An arginine on a loop of the target, a glutaredoxin domain-containing protein from Lachnospiraceae, lies between a helix and a strand at the site covered by this antibody Fv. Every structure here is model-generated, and every effect on binding is predicted from those structures rather than measured.

Target sequence: MKLIIYGTKTCKDCVDALEVLEQKNVRYLFLEFSDSIGNLKRFLKIRDTNPMFNPVKEKGGIGVPLFVFEDGTMTFELDDVLARIDAASE

Starting antibody: VH: QVQLVQSGAEVKKPGASVKVSCKASGYTSKADYINWMRQAPGQGLEWMGWIIEVGGSKTYADKFQGRVTFTLDTSISTAYMELSRLRSDDTAVYYCARERPGGNFARDYWGQGTLVTVSS VL: DVVMTQSPLSLPVTLGQPASISCRSSQSLEFPFVVNFLHWYLQKPGQSPQLLIYLGSDRYSGVPDRFSGSGSGTDFTLKISRVEAEDVGVYYCMQVLYSPPTFGQGTKLEIK

The two are predicted to dock like this:
């Protein structure tokens, strides 16, 4: 299973998520905002066009970590990622 | 700085085994993948698989399943690749390479390569 | 397995002139929202491969800006705006979306 994660290492939820995924040997791509303006631009295009971010914007949040799956579905919740990993493994 | 230093060239007969070492120095992590690739003379690159310390996981390319074994000796920061039942078409330069988690599945640091020659 | 096809296989270039290398995959390498799992490596004579471009277009640390990558899906291009003597070697594209990861056949760049 391929997994993309948008975020930044100054975000505790992002760091905590990466540590869990590493311990489970989950292969992921972390698109760190501070590494490239392009990563932030990719993220903002999603955030600006996807209504899942409406509650986040109302509370003044960024919406990270954002988990993106191969089929294009997305979640803010590590537990959703772990459930999908468990369903995919035998 | 990260450096991967591999063992020296080897000459083997068909049917024998070879064990290539790859010693990591500099900043490394238990979550780093060590990938193995090979390159036959005048040919392109071929992926053989990877090994990682965290969780004790490894994966072998289907072509090498049953003939290749990856191991780690974490006390000396060294990965090993053993290829058995050698054939003449196993003659190649064998490379180890680091792949960081979150690192775009890119192999960013490579060992210098180990030439294995299989001749009768 | 995903087949990676490079063109040309041999590329003689005059110093200071541009060079362009094509890479085509048998399956799309695009992950949702414009992320392409295609990397470019340079293998200089007598050396191991070194990473140049990752994700189709992003330069690896320390790679000169005369190197650029473009393309998406199945068609990718590596360009060198002005070839220097140190650019001699074999260029490989590599896909990392599908298992096993696979390489193109290589493009040998030479100074003519």
């Amino acid at each position: 299973m391929k997994l993309i994660i948008y975020g930044t290492k100054t975000c505790k939820d992002c760091v905590d998520a990466l540590e869990v995924l590493e311990q489970k040997n989950v292969r992921y791509l972390f698109l760190e905002f501070s590494d490239s303006i392009g990563n932030l631009k990719r993220f903002l295009k999603i955030r600006d066009t996807n209504p899942m971010f409406n509650p986040v914007k109302e509370k003044g949040g960024i919406g990270v970590p954002l988990f993106v799956f191969e089929d294009g579905t997305m979640t803010f919740e590590l537990d959703d990622v772990l459930a999908r990993i468990d369903a995919a493994s035998e | 700085q990260v450096q991967l230093v591999q063992s020296g060239a080897e000459v083997k007969k068909p049917g024998a085994s070879v064990k290539v070492s790859c010693k990591a120095s500099g900043y490394t992590s238990k979550a780093d993948y060590i990938n193995w690739m090979r390159q036959a003379p005048g040919q392109g690159l071929e992926w053989m698989g990877w090994i990682i310390e965290v969780g004790g996981s490894k994966t072998y390319a289907d072509k090498f399943q049953g003939r290749v074994t990856f191991t780690l000796d974490t006390s000396i920061s060294t990965a090993y690749m053993e290829l058995s039942r050698l054939r003449s078409d196993d003659t190649a330069v064998y490379y180890c390479a680091r792949e960081r988690p979150g690192g775009n599945f890119a192999r960013d640091y490579w060992g210098q390569g180990t030439l294995v020659t299989v001749s009768s | 397995d995903v087949v990676m096809t490079q063109s040309p296989l041999s590329l003689p270039v005059t110093l200071g002139q541009p060079a362009s290398i094509s890479c085509r995959s048998s399956q799309s390498l695009e992950f949702p929202f414009v992320v392409n799992f295609l990397h470019w490596y340079l293998q200089k004579p007598g050396q191991s491969p070194q990473l140049l471009i990752y994700l189709g277009s992003d330069r690896y640390s320390g790679v000169p800006d005369r190197f650029s990558g473009s393309g998406s899906g199945t068609d990718f291009t590596l360009k060198i705006s002005r070839v220097e003597a140190e650019d001699v070697g074999v260029y490989y594209c590599m896909q990392v979306l599908y298992s096993p990861p696979t390489f193109g056949q290589g493009t040998k760049l030479e100074i003519k």

Numbering runs sequentially along each chain, not by an antibody scheme. The arginine, target R27, forms a salt bridge with heavy-chain E99 and touches heavy-chain Y33 and F105. The first light-chain loop covers a hydrophobic patch that includes target I4, I46, V68 and M74. Each mutant is compared with the incumbent, the best design so far.

## Heavy-chain G56Y

Is heavy-chain G56Y a predicted gain, a loss or neutral for binding? It is about neutral, and is not kept. Neither glycine nor tyrosine at this CDR-H2 position holds a contact with the target. Heavy-chain I52 newly touches target N25, without evident benefit.

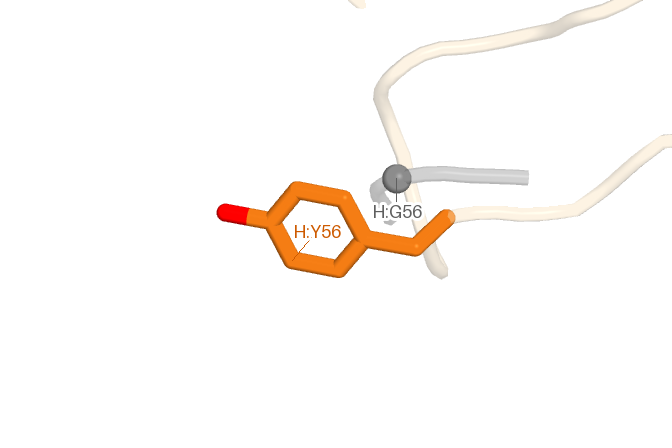
Heavy-chain G56Y, old in gray and new in orange, has no target residue near enough to draw in the blue used for them in close-ups. Each close-up shows one of several predicted models, with close polar atoms joined by dashes; a bond that most other predictions lack is treated as absent in the text.

## Light-chain F33V

How is the light-chain F33V mutant predicted to bind compared with the incumbent? More weakly. In CDR-L1, phenylalanine rests against target I46, V68 and M74, whereas valine finds no lasting partner, probably because it is too short. Heavy-chain V54 also loses target Q23.

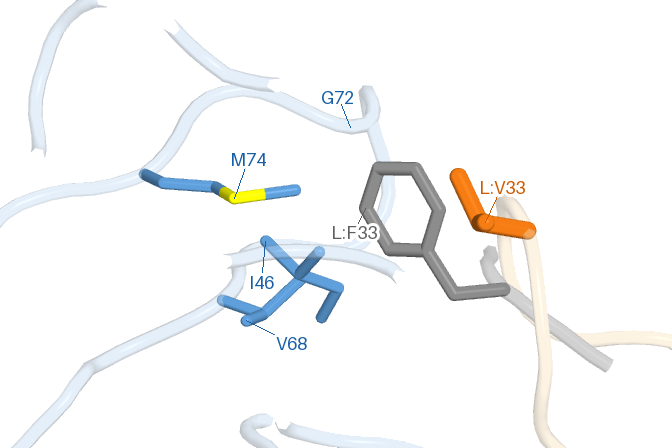
Light-chain F33V with target I46, V68, G72 and M74.

## Light-chain F33E

Which way does predicted affinity move with light-chain F33E? Downward. The mutant cannot be placed reliably, so its contacts are unknown. A carboxylate would plausibly be a poor replacement for a ring among target I46, V68 and M74, since burying a charge costs its hydration.

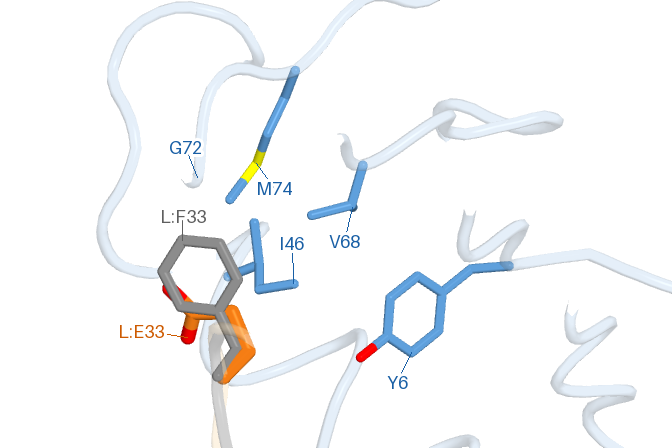
Light-chain F33E with target Y6, I46, V68, G72 and M74.

## Light-chain F37Y

Would you expect the light-chain F37Y mutant to bind less or more avidly? Far less avidly, by prediction. This CDR-L1 phenylalanine lies against target I4 and L29. An added hydroxyl may lack room or a polar partner there, but the mutant's structure is too uncertain to confirm that.

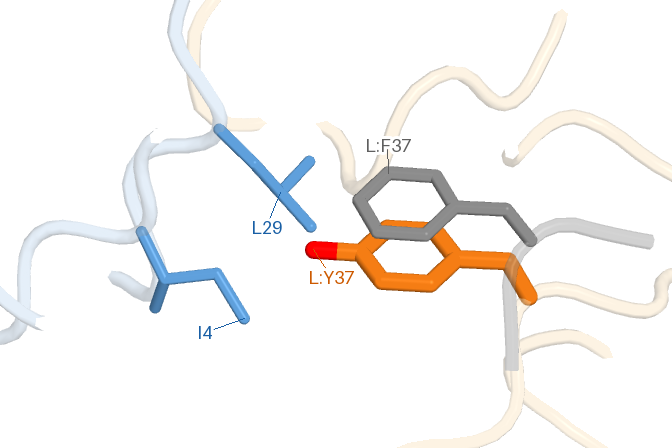
Light-chain F37Y with target I4 and L29.

## Heavy-chain G103K

In the model, does heavy-chain G103K tighten or loosen the complex? It tightens it, and this mutant becomes the incumbent. Glycine at this CDR-H3 position has no stable contact, while lysine reaches target D35 to form a salt bridge, the likely source of the gain. Elsewhere, light-chain F31 picks up target L3, and heavy-chain F105 lets go of target K2.

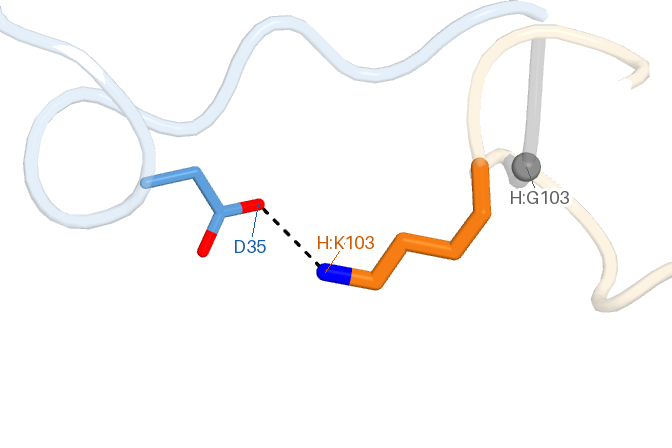
Heavy-chain G103K with target D35.

## Heavy-chain N104D

Does heavy-chain N104D count as a gain, a loss or neutral? It is a predicted loss of binding. The CDR-H3 asparagine sits against target L29, which aspartate only grazes. The two are nearly the same size, so the likelier problem is a charge beside leucine.

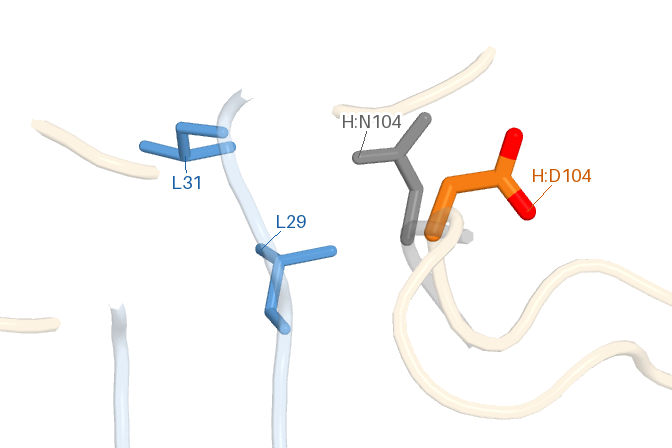
Heavy-chain N104D with target L29 and L31.

## Heavy-chain F105L

How does the heavy-chain F105L mutant compare in predicted binding? It binds about as well as the incumbent, which stays. The CDR-H3 ring touches target R27, Y28 and L29. Leucine holds none of these, and light-chain L97 loses its backbone hydrogen bond to target K2. The contacts do not explain why this costs so little.

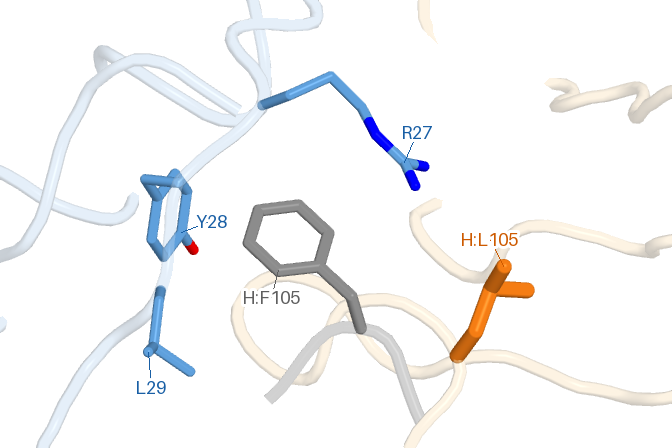
Heavy-chain F105L with target R27, Y28 and L29.

## Light-chain F33V alongside heavy-chain K103

Where does predicted affinity go with light-chain F33V, now that heavy-chain K103 is present? Sharply downward. Valine keeps target I46 but misses V68 and M74, again suggesting that a small hydrophobic group cannot span this patch. Heavy-chain F105 regains target K2, while heavy-chain N104 loses target L29.

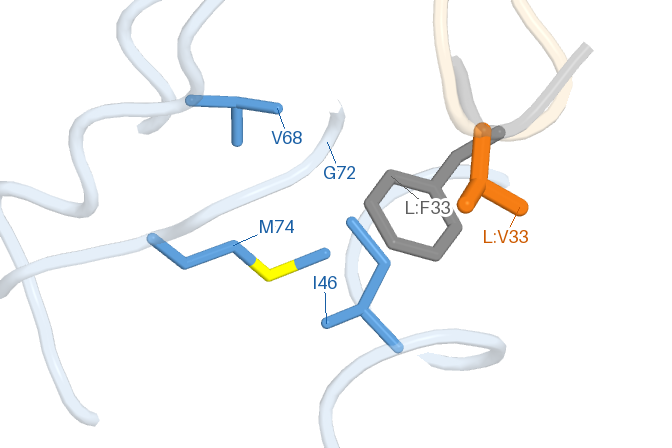
Light-chain F33V with target I46, V68, G72 and M74.

## Light-chain F33R

Can you tell whether the light-chain F33R mutant binds less or more avidly? Far less avidly, the model predicts. Arginine merely brushes target Y6 and M74, so length without a hydrophobic ring seems insufficient. Its neighbours suffer too: light-chain F31 loses target L3, and light-chain P32 loses target E70.

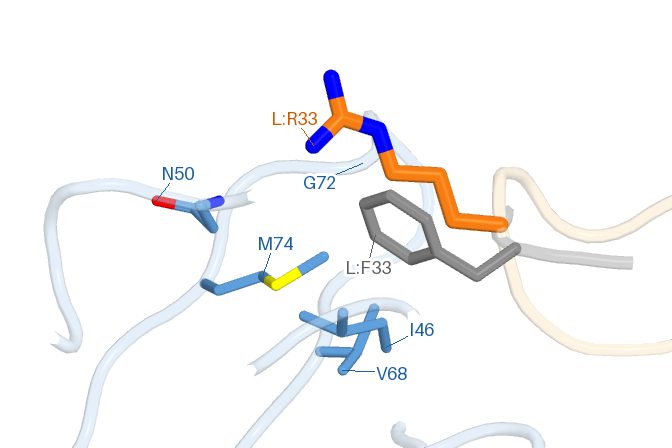
Light-chain F33R with target I46, N50, V68, G72 and M74.

## Heavy-chain G102Y

Does heavy-chain G102Y tighten or loosen the modelled complex? It loosens it greatly. This CDR-H3 glycine forms backbone-to-backbone hydrogen bonds with target Y28 and F30. Tyrosine keeps the F30 bond but only leans on Y28, and heavy-chain N104 leaves target L29. A side chain probably hinders the close approach of the two backbones.

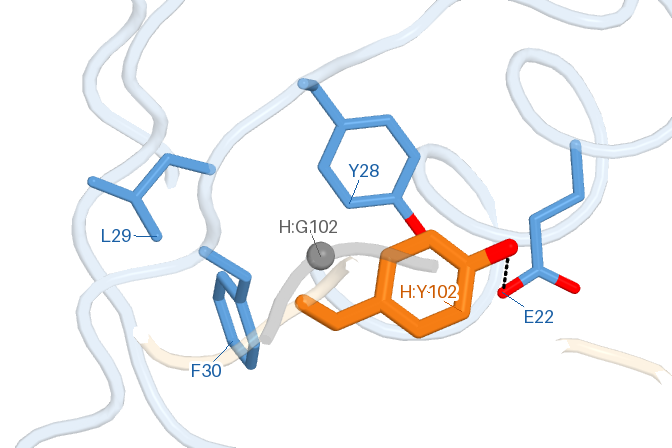
Heavy-chain G102Y with target E22, Y28, L29 and F30.

## Light-chain D58W

Would you call light-chain D58W a gain, a loss or neutral? A loss, in predicted binding. This CDR-L2 aspartate, salt-bridged to target R42 in the starting design, only skims target S36 and R42 in the incumbent. Tryptophan settles against S36, while heavy-chain F105 gains target K2 and heavy-chain N104 loses target L29. Removing a negative charge near the arginine may outweigh the new packing.

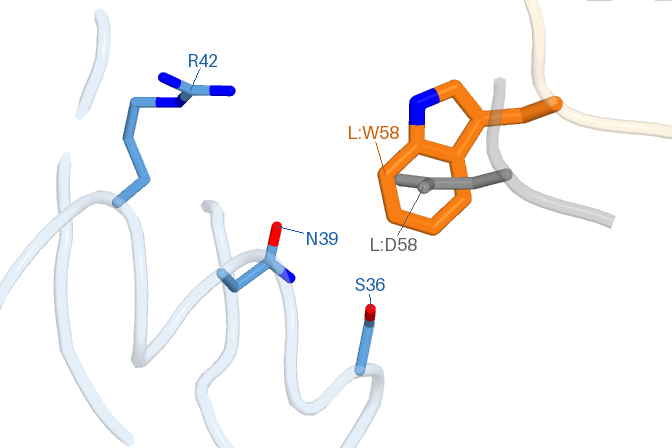
Light-chain D58W with target S36, N39 and R42.

## Heavy-chain A31N

How should the heavy-chain A31N mutant bind relative to the incumbent? About equally, by prediction, so it is not kept. The CDR-H1 alanine hardly reaches target E22, whereas asparagine lies against it and adds a hydrogen bond. That bond may simply replace ones both groups make with water.

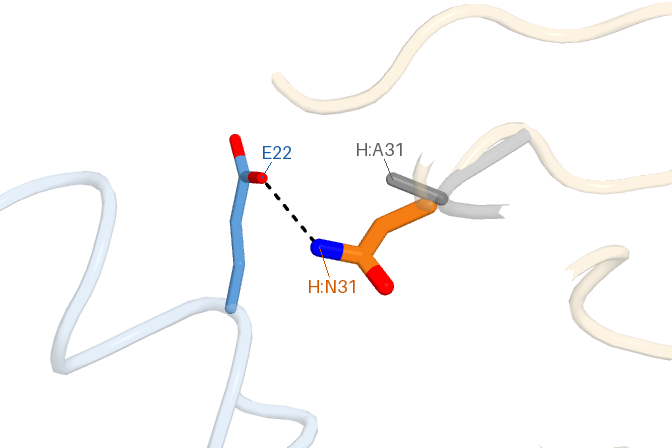
Heavy-chain A31N with target E22.

## Light-chain P32Q

In which direction does light-chain P32Q move computed affinity? Steeply downward. The CDR-L1 proline fits against target E70 and G72, while glutamine meets target V68 instead. Light-chain F31 loses target K2 and L3, and heavy-chain N104 loses target L29, though light-chain V34 and heavy-chain F105 gain packing. Proline's rigidity may be what positions the flanking phenylalanines.

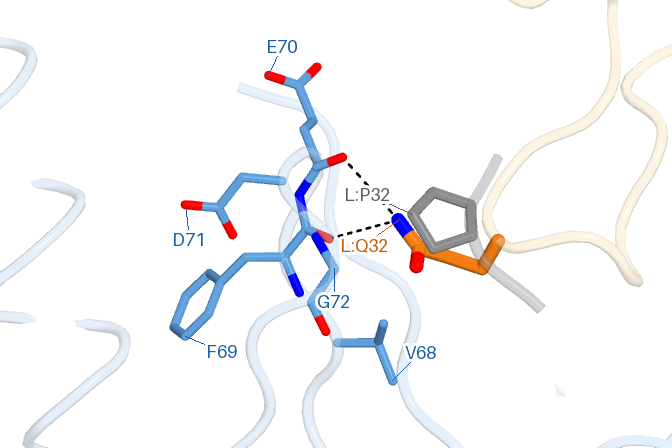
Light-chain P32Q with target V68, F69, E70, D71 and G72.

## Light-chain P32G

May I ask whether the light-chain P32G mutant is expected to bind less or more avidly? Far less avidly. Glycine gives up target E70 and G72 and scarcely meets target V68, which light-chain F31 and F33 both lose. Since larger and smaller replacements both suffer, proline's shaping of the loop is the likely explanation.

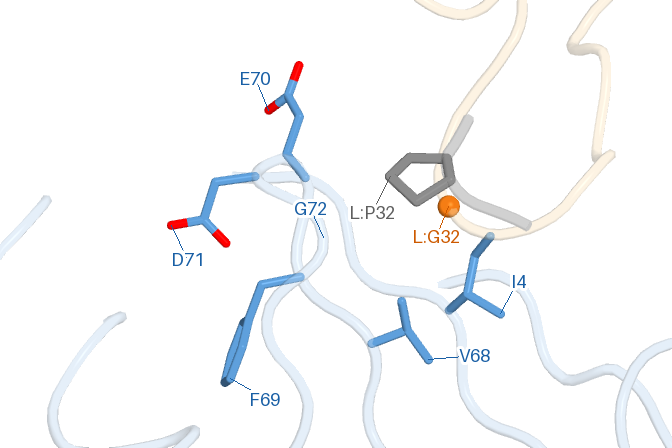
Light-chain P32G with target I4, V68, F69, E70, D71 and G72.

## Heavy-chain Y33P

Is the modelled complex tighter or looser with heavy-chain Y33P? Much looser. Both residues touch target R27 from CDR-H1, but other loops change. Heavy-chain V54 trades its backbone hydrogen bond to target N25 for packing, heavy-chain G102 loses its bond to target Y28, and heavy-chain N104 loses target L29. Proline, which restricts the backbone and lacks an amide hydrogen, may distort the support for these loops.

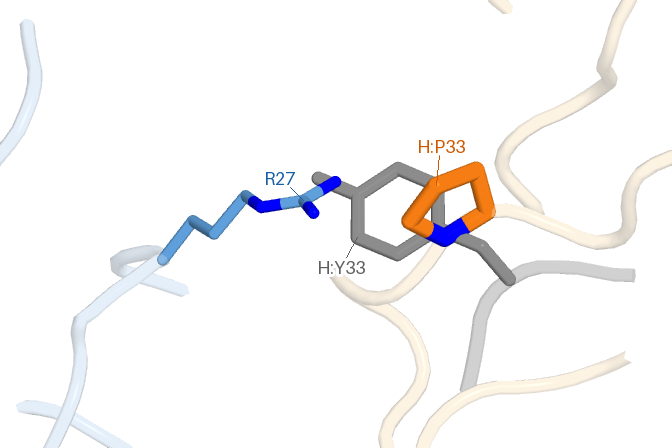
Heavy-chain Y33P with target R27, the old binder laid onto the new pose.

## Heavy-chain G102S

Gain, loss or neutral: which describes heavy-chain G102S? A large predicted loss of binding. Serine touches target F30, but the backbone bonds to target Y28 and F30 both vanish. Among other shifts, light-chain L55 moves from target L29 to R42. As even a small side chain is costly, this position seems to need glycine's compactness or backbone freedom.

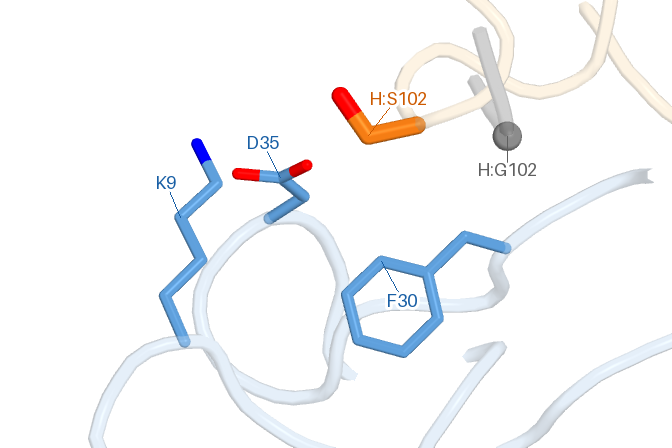
Heavy-chain G102S with target K9, F30 and D35, the old binder laid onto the new pose.

## Light-chain V34D

Which way does predicted affinity move with light-chain V34D? Upward, and the substitution is kept. Both residues make a backbone hydrogen bond from CDR-L1 to target R42. Meanwhile, heavy-chain G102 and F105 lose their contacts with target Y28, and heavy-chain N104 loses target L29, so the contacts do not explain the gain. Aspartate may benefit from the positive charge of nearby target R42 and K45, although no salt bridge appears.

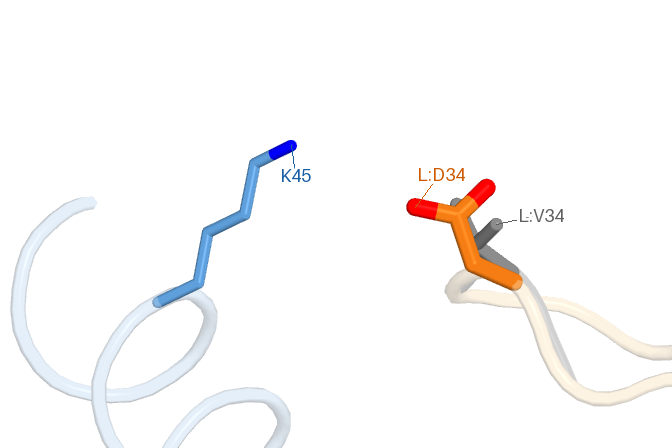
Light-chain V34D with target K45.

## The resulting design

The best design carries heavy-chain G103K and light-chain V34D. It is predicted to bind far better than the starting antibody, with moderate confidence in the modelled interface.

Final antibody: VH: QVQLVQSGAEVKKPGASVKVSCKASGYTSKADYINWMRQAPGQGLEWMGWIIEVGGSKTYADKFQGRVTFTLDTSISTAYMELSRLRSDDTAVYYCARERPGKNFARDYWGQGTLVTVSS VL: DVVMTQSPLSLPVTLGQPASISCRSSQSLEFPFDVNFLHWYLQKPGQSPQLLIYLGSDRYSGVPDRFSGSGSGTDFTLKISRVEAEDVGVYYCMQVLYSPPTFGQGTKLEIK

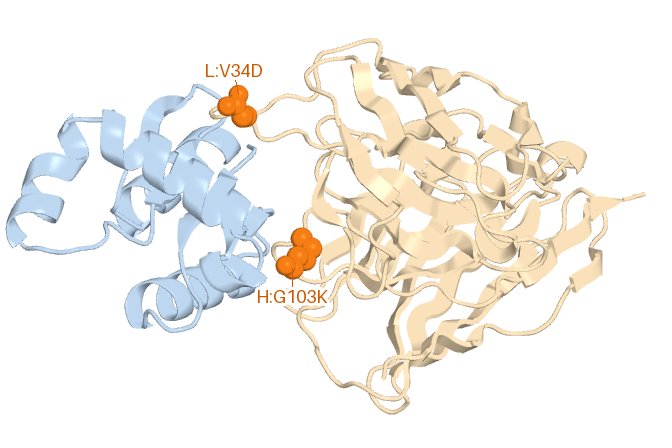
The whole final complex, with the target pale blue, the binder pale orange and the side chains from heavy-chain G103K and light-chain V34D as orange spheres.

## What this target wants

The predictions favor a firmly shaped, aromatic CDR-L1 over the hydrophobic patch. Light-chain F33 spans target I46, V68 and M74, light-chain F37 covers target I4 and L29, and light-chain P32 appears to hold the loop in shape. Light-chain F31 also makes broad contact, though no mutant tests it.

On the heavy chain, they favor G102 against the target backbone at F30, and Y33 beside target R27, whose salt bridge to heavy-chain E99 persists but is untested. Around this core they favor complementary charge: heavy-chain K103 for target D35, and aspartates at light-chain 34 and 58 near target R42.

They disfavor small or charged residues at light-chain 33, a hydroxyl on the ring at light-chain 37, aspartate at heavy-chain 104, tryptophan at light-chain 58, proline at heavy-chain 33, and replacing light-chain P32 or heavy-chain G102. Heavy-chain positions 31, 56 and 105 tolerate the substitutions tried, so a contact gained or lost is not by itself a guide to predicted affinity.